The target is a DUF721 domain-containing protein from unclassified Candidatus Latescibacteria.

Target sequence: MRESKGHPSSISELLRELISDLGIEKRLAETRVCQIWKEVVGEGLSRETAVVSIKRGRLFVKVRTPSWRNELTFLRSQIISKLNRRVGKKVVREIVFL

Starting nanobody, numbered sequentially along the chain: QVQLVESGGGLVQPGGSLRLSCAASGFTISDYVLYWVRQAPGKGPEWLSHMWDDGSNIKYTDSVKGRFTISRDNAKNTLYLQMNSLKPDDTAVYYCVAIDYAGELEPYWGQGTQVTVSS

Backbone model:
Amino acid sequence: MRESKGHPSSISELLRELISDLGIEKRLAETRVCQIWKEVVGEGLSRETAVVSIKRGRLFVKVRTPSWRNELTFLRSQIISKLNRRVGKKVVREIVFL
Amino acid sequence: QVQLVESGGGLVQPGGSLRLSCAASGFTISDYVLYWVRQAPGKGPEWLSHMWDDGSNIKYTDSVKGRFTISRDNAKNTLYLQMNSLKPDDTAVYYCVAIDYAGELEPYWGQGTQVTVSS
Repeated sequence: MRESKGHPSSISELLRELISDLGIEKRLAETRVCQIWKEVVGEGLSRETAVVSIKRGRLFVKVRTPSWRNELTFLRSQIISKLNRRVGKKVVREIVFL
Repeated sequence: QVQLVESGGGLVQPGGSLRLSCAASGFTISDYVLYWVRQAPGKGPEWLSHMWDDGSNIKYTDSVKGRFTISRDNAKNTLYLQMNSLKPDDTAVYYCVAIDYAGELEPYWGQGTQVTVSS
């Protein structure tokens, strides 16, 4: 590309950099959430669950048995708080148990 | 028609304060990461601050940290920048920018508002 690197020379160039930075930051934070799921819910619940994806702050988690779904639902807000605290950003807004 | 309109700029003495507003129409800001950027005469544009679409993850560039405060009011569909302890170096055109958190929608920016800090 012909444009200078390191410091944007136009608003359009700055915009492209901001979009790129946001995408990287978002992907890293989402990856981090998936990595720490086991730590937050514990080994037992981790074996009964599988993180599927995150979309627009909604964390989709597949749950194997109904009894664990009920327990996870009661703990939903605590889990969200722990995930966000460990990531250091408010990435997860809601958990959807499938 | 999608539009972002900045307002609240003007002439202010060093040490003074201004509050910039950025009103959105044609879309709702609740789904967007919101930014303030500025461009001083003869200089390249500079990112100042942003906040994620839920109002969290607020960050500032070092030169404005502690002096500027970004906030939003989703009910009024408006982003704000409170600027305190203004310096001549803050003289610039200030723009608000909205970037879709999901990365699926086009970004928007406004026409800018002039802030001049001079004795």

All structures and effects here come from computational prediction, and none has been confirmed by experiment.

Problem 1. In the starting nanobody, CDR2 Asn57 rests against target Lys89, and CDR3 Asp100 forms a salt bridge with target Arg56. What does N57H+D100Q do?

Solution. The pair is predicted to be tolerated, and the starting design remains the incumbent. His57 makes no lasting contact and Gln100 only grazes target Arg93. Binder Tyr101 gains contacts with target Glu25 and Lys89, which may offset the losses.

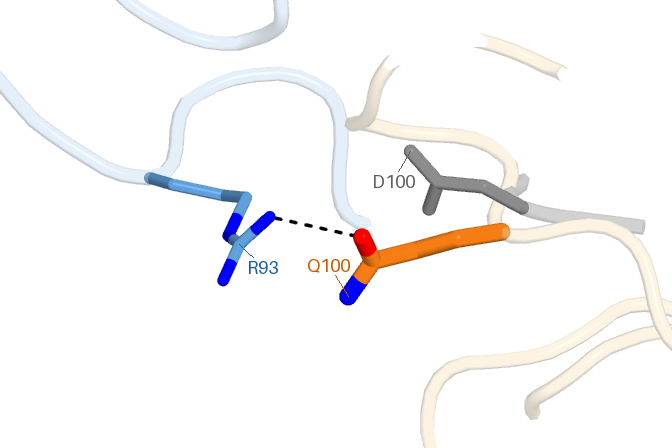
D100Q near target Arg93, with the old side chain gray, the new one orange and the target blue. Here and below, any dashes link polar atoms that lie close in one sampled model; the text follows the consensus of the predictions, so the two can differ.

Problem 2. In CDR3, Tyr101 lies against target Lys26 and Pro107 against target Ile19. How does Y101L+P107I compare?

Solution. It scores level with the incumbent and is set aside. Leu101 meets target Leu22, Lys26, Lys89 and Val91, while Ile107 adds target Leu15. Binder Trp47, Trp52 and Ile99 each lose a contact, so packing seems merely redistributed.

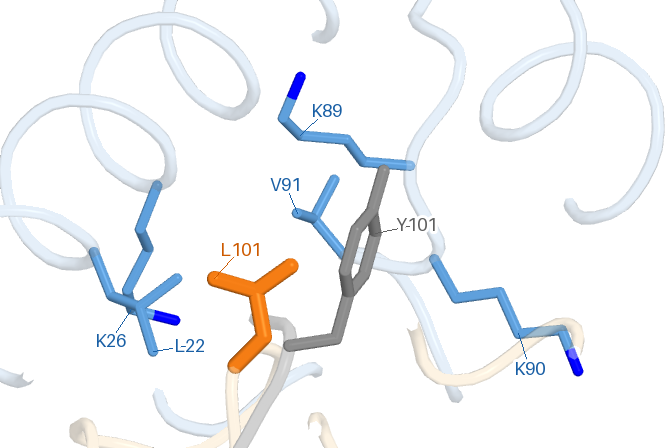
Y101L with target Leu22, Lys26, Lys89, Lys90 and Val91.

Problem 3. CDR2 Ser56 only brushes target Lys90. What follows from S56I?

Solution. Predicted binding is essentially unchanged, so the incumbent stays. Ile56 finds no consistent partner, probably because it lies too far out to bury its hydrophobic side chain.

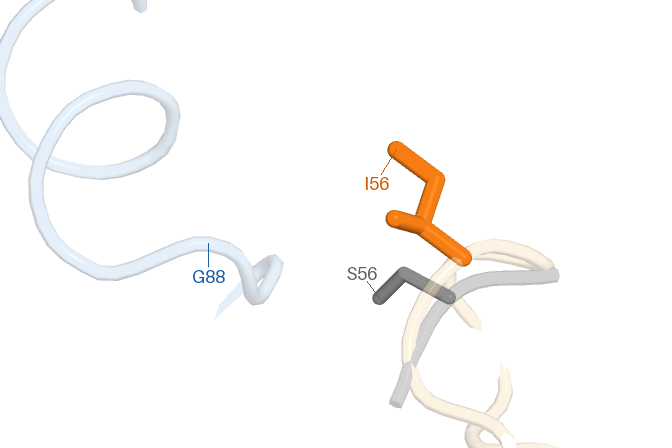
S56I near target Gly88.

Problem 4. Y101F removes the hydroxyl from the CDR3 tyrosine touching target Lys26. What is the effect?

Solution. The substitution is predicted to strengthen binding, and this design becomes the incumbent. Phe101 contacts target Leu22, Glu25, Lys26 and Lys89, and binder Asp53 gains a salt bridge with that Lys89. A nonpolar ring plausibly settles better among the leucine and the hydrocarbon stems of the charged residues.

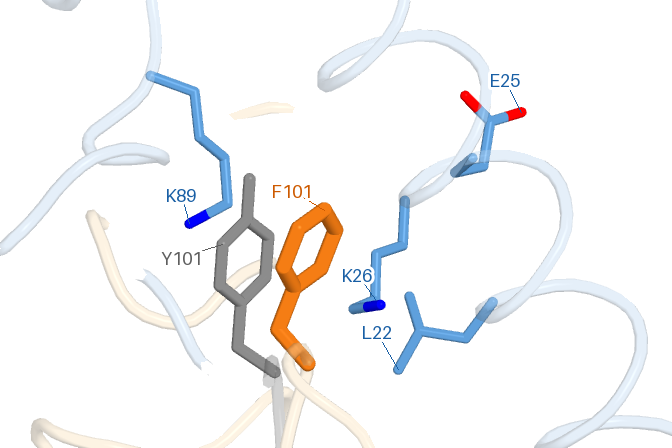
Y101F with target Leu22, Glu25, Lys26 and Lys89.

Problem 5. Binder Phe101 now sits among target Leu22, Glu25, Lys26 and Lys89. How does F101H fare?

Solution. It scores below the incumbent, and phenylalanine stays. His101 retains only target Leu22 and Lys26, and binder Asp53 loses its salt bridge. The smaller, more polar ring probably fills this site less well.

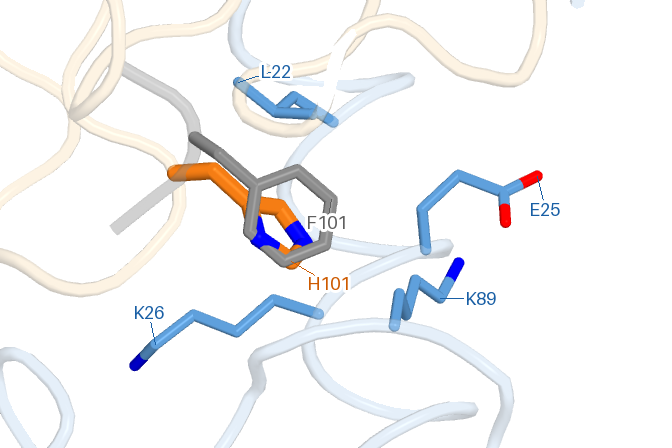
F101H with target Leu22, Glu25, Lys26 and Lys89.

Problem 6. CDR2 Asp53 pairs with target Lys89. What happens when D53K reverses its charge?

Solution. The change is predicted to destabilize the complex and is dropped. The modelled arrangement is too uncertain for contacts to be read, though repulsion from the target loop bearing Lys89, Lys90 and Arg93 is a reasonable guess.

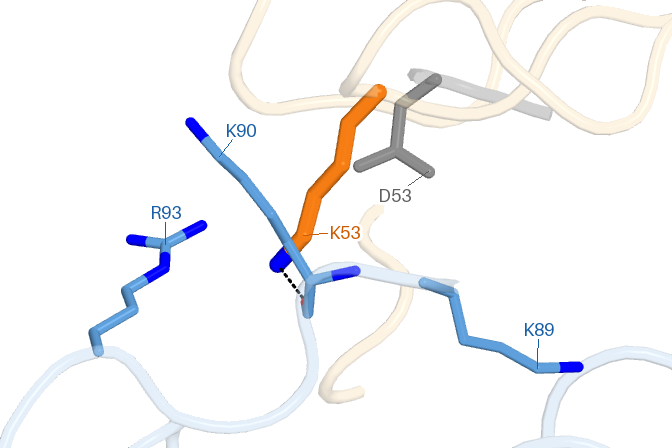
D53K with target Lys89, Lys90 and Arg93.

Problem 7. CDR3 Glu104 lies against target Arg56, forming a salt bridge with it and a hydrogen bond to its backbone. What does shortening the side chain with E104D do?

Solution. It is predicted to strengthen binding greatly and gives a new incumbent. Asp104 still touches target Arg56 but makes neither polar bond. Binder Ser30 and Asp53 engage target Lys90 and binder Tyr35 reaches target Leu22, while Asp53 loses its salt bridge and binder Ile99 loses some packing. The shorter side chain may let the loops reseat, but the contacts do not explain so large a gain.

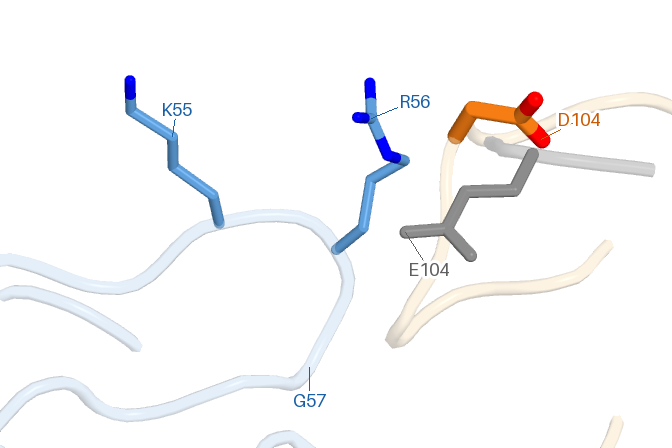
E104D with target Lys55, Arg56 and Gly57.

Problem 8. In this incumbent, Phe101 touches target Leu22, Glu25, Lys26, Ala29, Lys89 and Val91, and its CDR3 neighbor Leu105 touches target Ile19, Leu22 and Lys26. How does F101L+L105F fare?

Solution. The design scores far below the incumbent and is discarded. Leu101 keeps only target Leu22 and a backbone hydrogen bond to Lys26, while Phe105 meets target Ile19 and Gly23. Binder Asp100 also loses a salt bridge with target Arg93. Moving the ring seems to unsettle CDR3, though neither substitution can be blamed alone.

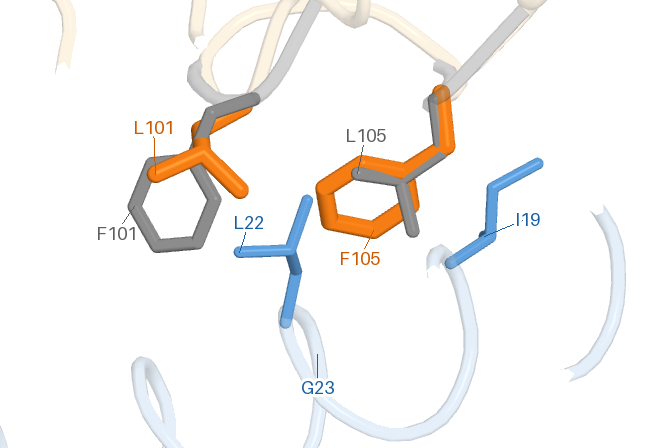
F101L+L105F with target Ile19, Leu22 and Gly23.

Problem 9. CDR2 Asn57 has no regular target partner in the incumbent. What comes of N57T?

Solution. It is predicted to be neutral and is not kept. Thr57 likewise stays clear of the target, so the exchange probably has little to act on.

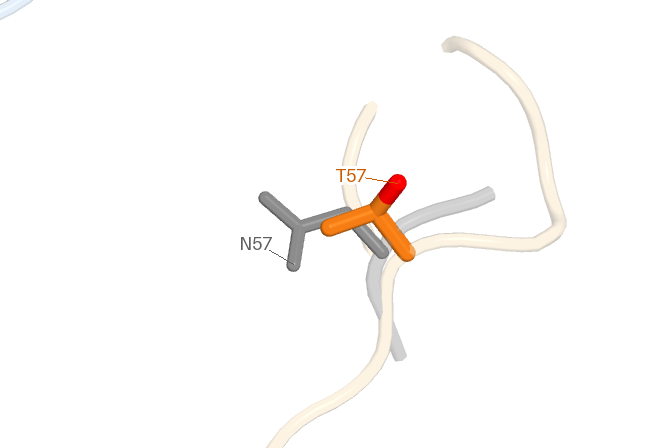
N57T, with no target residue close enough to draw.

Problem 10. CDR1 Tyr35 contacts target Leu18 and Leu22, and CDR3 Asp104 contacts target Arg56. What is the result of Y35F+D104W?

Solution. The pair is predicted to be severely damaging, so the incumbent stands. The nanobody shifts on the target: Phe35 keeps only Leu18, and Trp104 spreads over Arg56, Gly57 and Arg93. Binder Ser30 and Asp53 leave target Lys90. The bulky indole may force the shift, but the missing hydroxyl could also contribute.

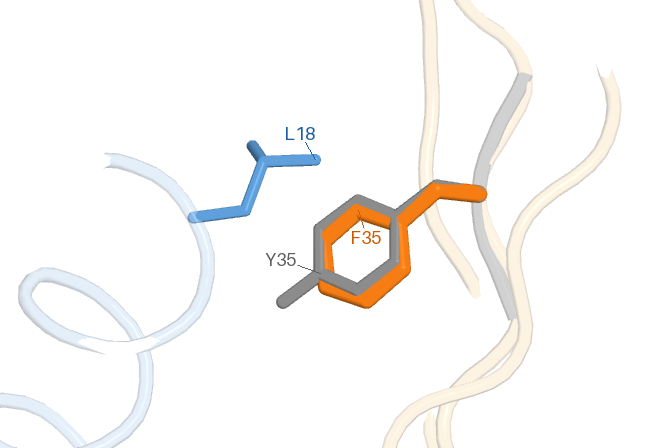
Y35F with target Leu18.

Problem 11. CDR3 Gly103 hydrogen-bonds through its backbone to target Lys26. What happens when G103Q adds a side chain?

Solution. The substitution is predicted to weaken binding and is rejected. Gln103 keeps the hydrogen bond and touches target Arg56, with which binder Asp104 gains a salt bridge. These additions do not explain the decline; perhaps the loop needs the backbone freedom of glycine.

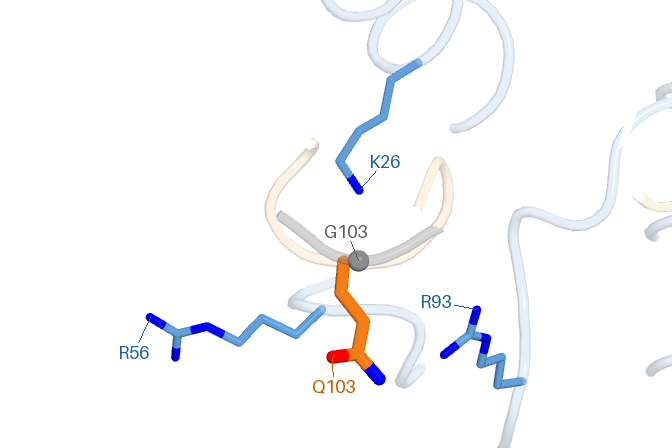
G103Q with target Lys26, Arg56 and Arg93.

Problem 12. F101W enlarges the binder ring that lies among target Leu22, Glu25, Lys26, Ala29, Lys89 and Val91. How does it compare?

Solution. Tryptophan scores below phenylalanine, which is retained. Trp101 keeps all those partners, adds target Lys90 and hydrogen-bonds to the backbone of target Leu22. The contacts offer no explanation, although the indole may be too large to fit comfortably.

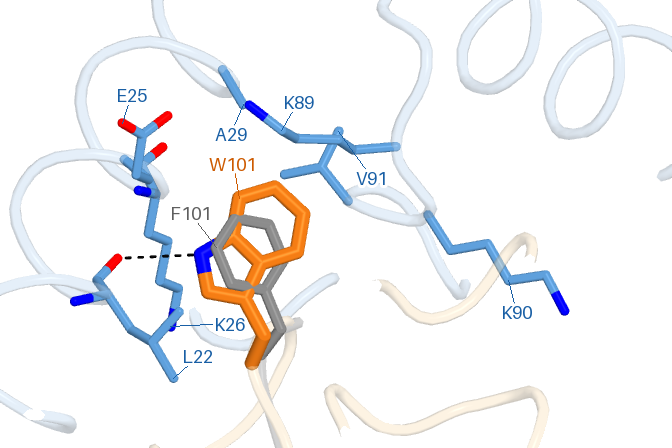
F101W with target Leu22, Glu25, Lys26, Ala29, Lys89, Lys90 and Val91.

Problem 13. In CDR2, Asp53 now rests against target Lys90, while Ser56 has no lasting contact. What does D53Q+S56I do?

Solution. Together they are predicted to stabilize the complex, and both enter the incumbent. Gln53 stays against target Lys90 and hydrogen-bonds to its backbone, while binder Ser30 loses its bond to that residue. Ile56 remains unengaged and was neutral alone in the starting design. This points to glutamine, whose amide can donate a hydrogen bond, although D53Q is not tested alone.

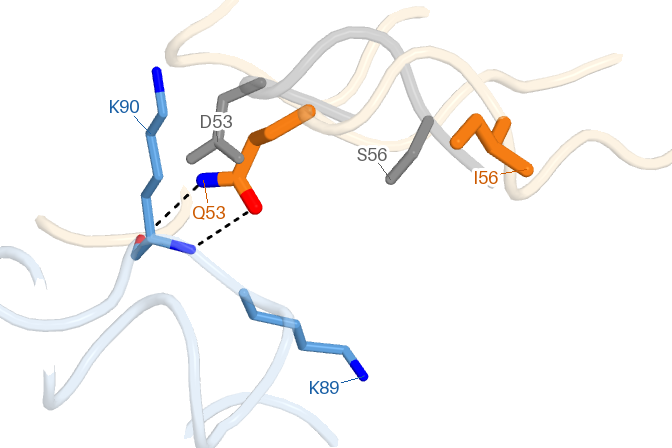
D53Q+S56I with target Lys89 and Lys90.

Problem 14. CDR3 Asp100 forms a salt bridge with target Arg93. What is the effect of D100T?

Solution. Binding is predicted to weaken sharply, so aspartate stays. Thr100 holds no target contact, and binder Ala102 loses its backbone hydrogen bond to target Lys26. Since D100Q was tolerated within an earlier pair, charge alone may not be the reason: the salt bridge may matter more in the current loop, or branched threonine may distort the backbone.

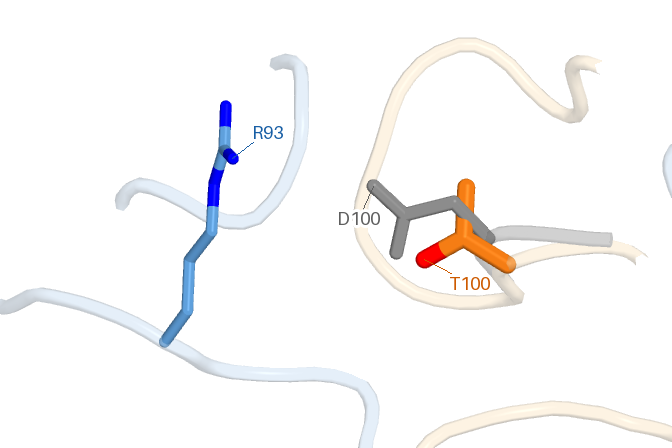
D100T with target Arg93.

Problem 15. Binder Gly103 hydrogen-bonds to target Lys26, and binder Leu105 covers target Ile19, Leu22 and Lys26. How does G103Q+L105F fare?

Solution. It scores far below the incumbent and is not adopted. Gln103 preserves the bond and Phe105 adds target Gly23, but binder Tyr35 loses target Leu22. G103Q was already unfavorable alone, and both designs containing L105F fall steeply, suggesting crowding against the helix, though L105F is never isolated.

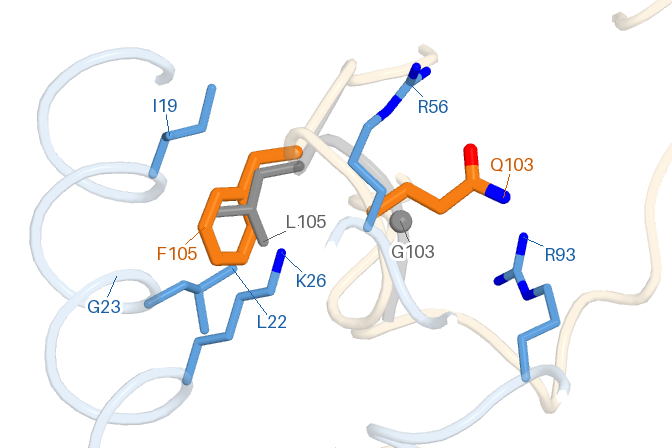
G103Q+L105F with target Ile19, Leu22, Gly23, Lys26, Arg56 and Arg93.

Problem 16. CDR1 Ser30 makes only glancing contact with target Lys90. What follows from S30R?

Solution. The substitution is predicted to be tolerated without benefit, leaving the incumbent in place. Arg30 also just skims that lysine and can probably keep its positive charge out in solvent.

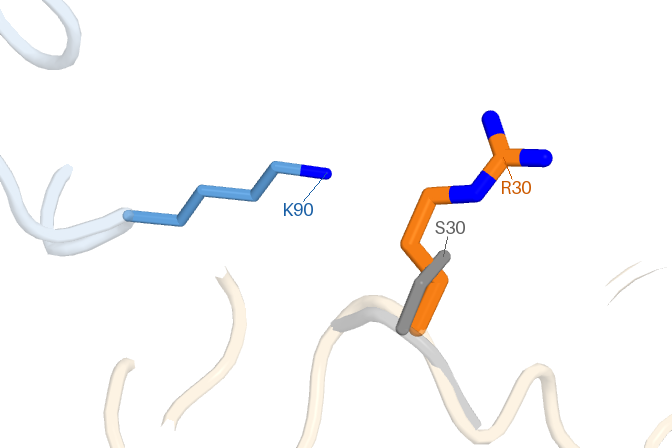
S30R with target Lys90.

Problem 17. In CDR1, Asp31 forms a salt bridge with target Lys90, and Tyr35 contacts target Leu18 and Leu22. What does D31N+Y35R do?

Solution. The pair is predicted to weaken binding and is dropped. Asn31 makes a hydrogen bond in place of the salt bridge, Arg35 keeps only target Leu18, and binder Phe101 loses target Ala29. Either the lost charge pair or the new charge beside leucines could be responsible.

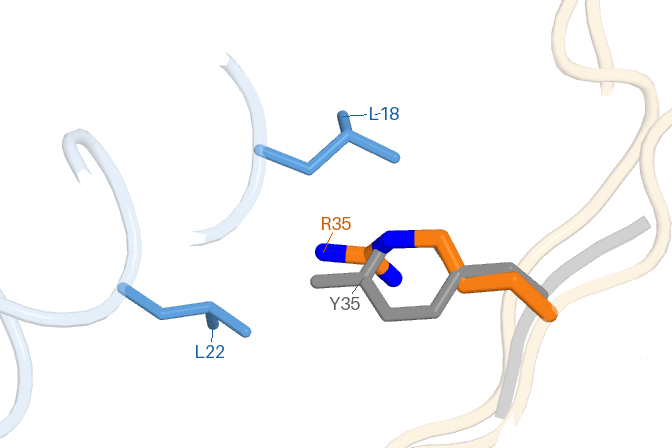
Y35R with target Leu18 and Leu22.

The best design overall carries D53Q+S56I+Y101F+E104D. It scores far above the starting nanobody, and its interface is predicted with confidence.

Final sequence: QVQLVESGGGLVQPGGSLRLSCAASGFTISDYVLYWVRQAPGKGPEWLSHMWQDGINIKYTDSVKGRFTISRDNAKNTLYLQMNSLKPDDTAVYYCVAIDFAGDLEPYWGQGTQVTVSS

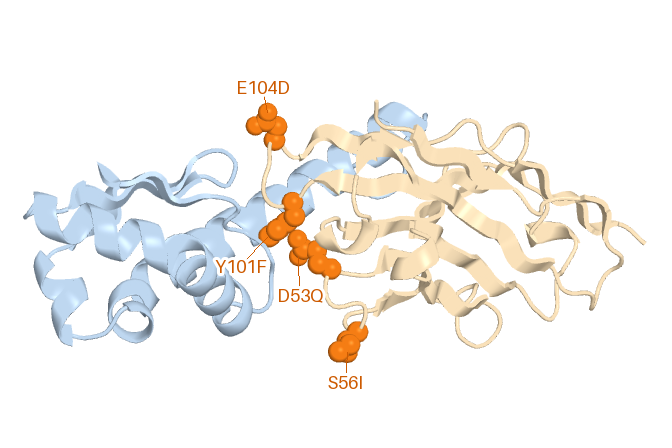
The final complex, with the target pale blue, the binder pale orange and the side chains that differ from the start as orange spheres.

The predictions favor a binder that covers the target's helical residues Ile11, Leu14, Leu15, Leu18, Ile19 and Leu22 with hydrophobic side chains. Framework Val37, Pro45, Tyr95 and Trp109 share that task with loop residues Val33, Tyr35, Trp52, Val97, Ile99, Leu105 and Pro107. At binder position 101, between the target helix and target Lys89 and Val91, phenylalanine is preferred over tyrosine, histidine and tryptophan.

Toward the target's basic loops, the predictions favor acidic or polar binder residues: Asp31 and Gln53 at Lys90, Asp100 at Arg93, and aspartate rather than glutamate at 104, near Arg56. Binder position 103 is best left as glycine, while the substitutions tried at 30, 56 and 57 matter little on their own. The changes to avoid are lysine at 53, threonine at 100 and, on the weaker evidence of paired substitutions, bulky rings at 104 or 105 and replacement of Tyr35.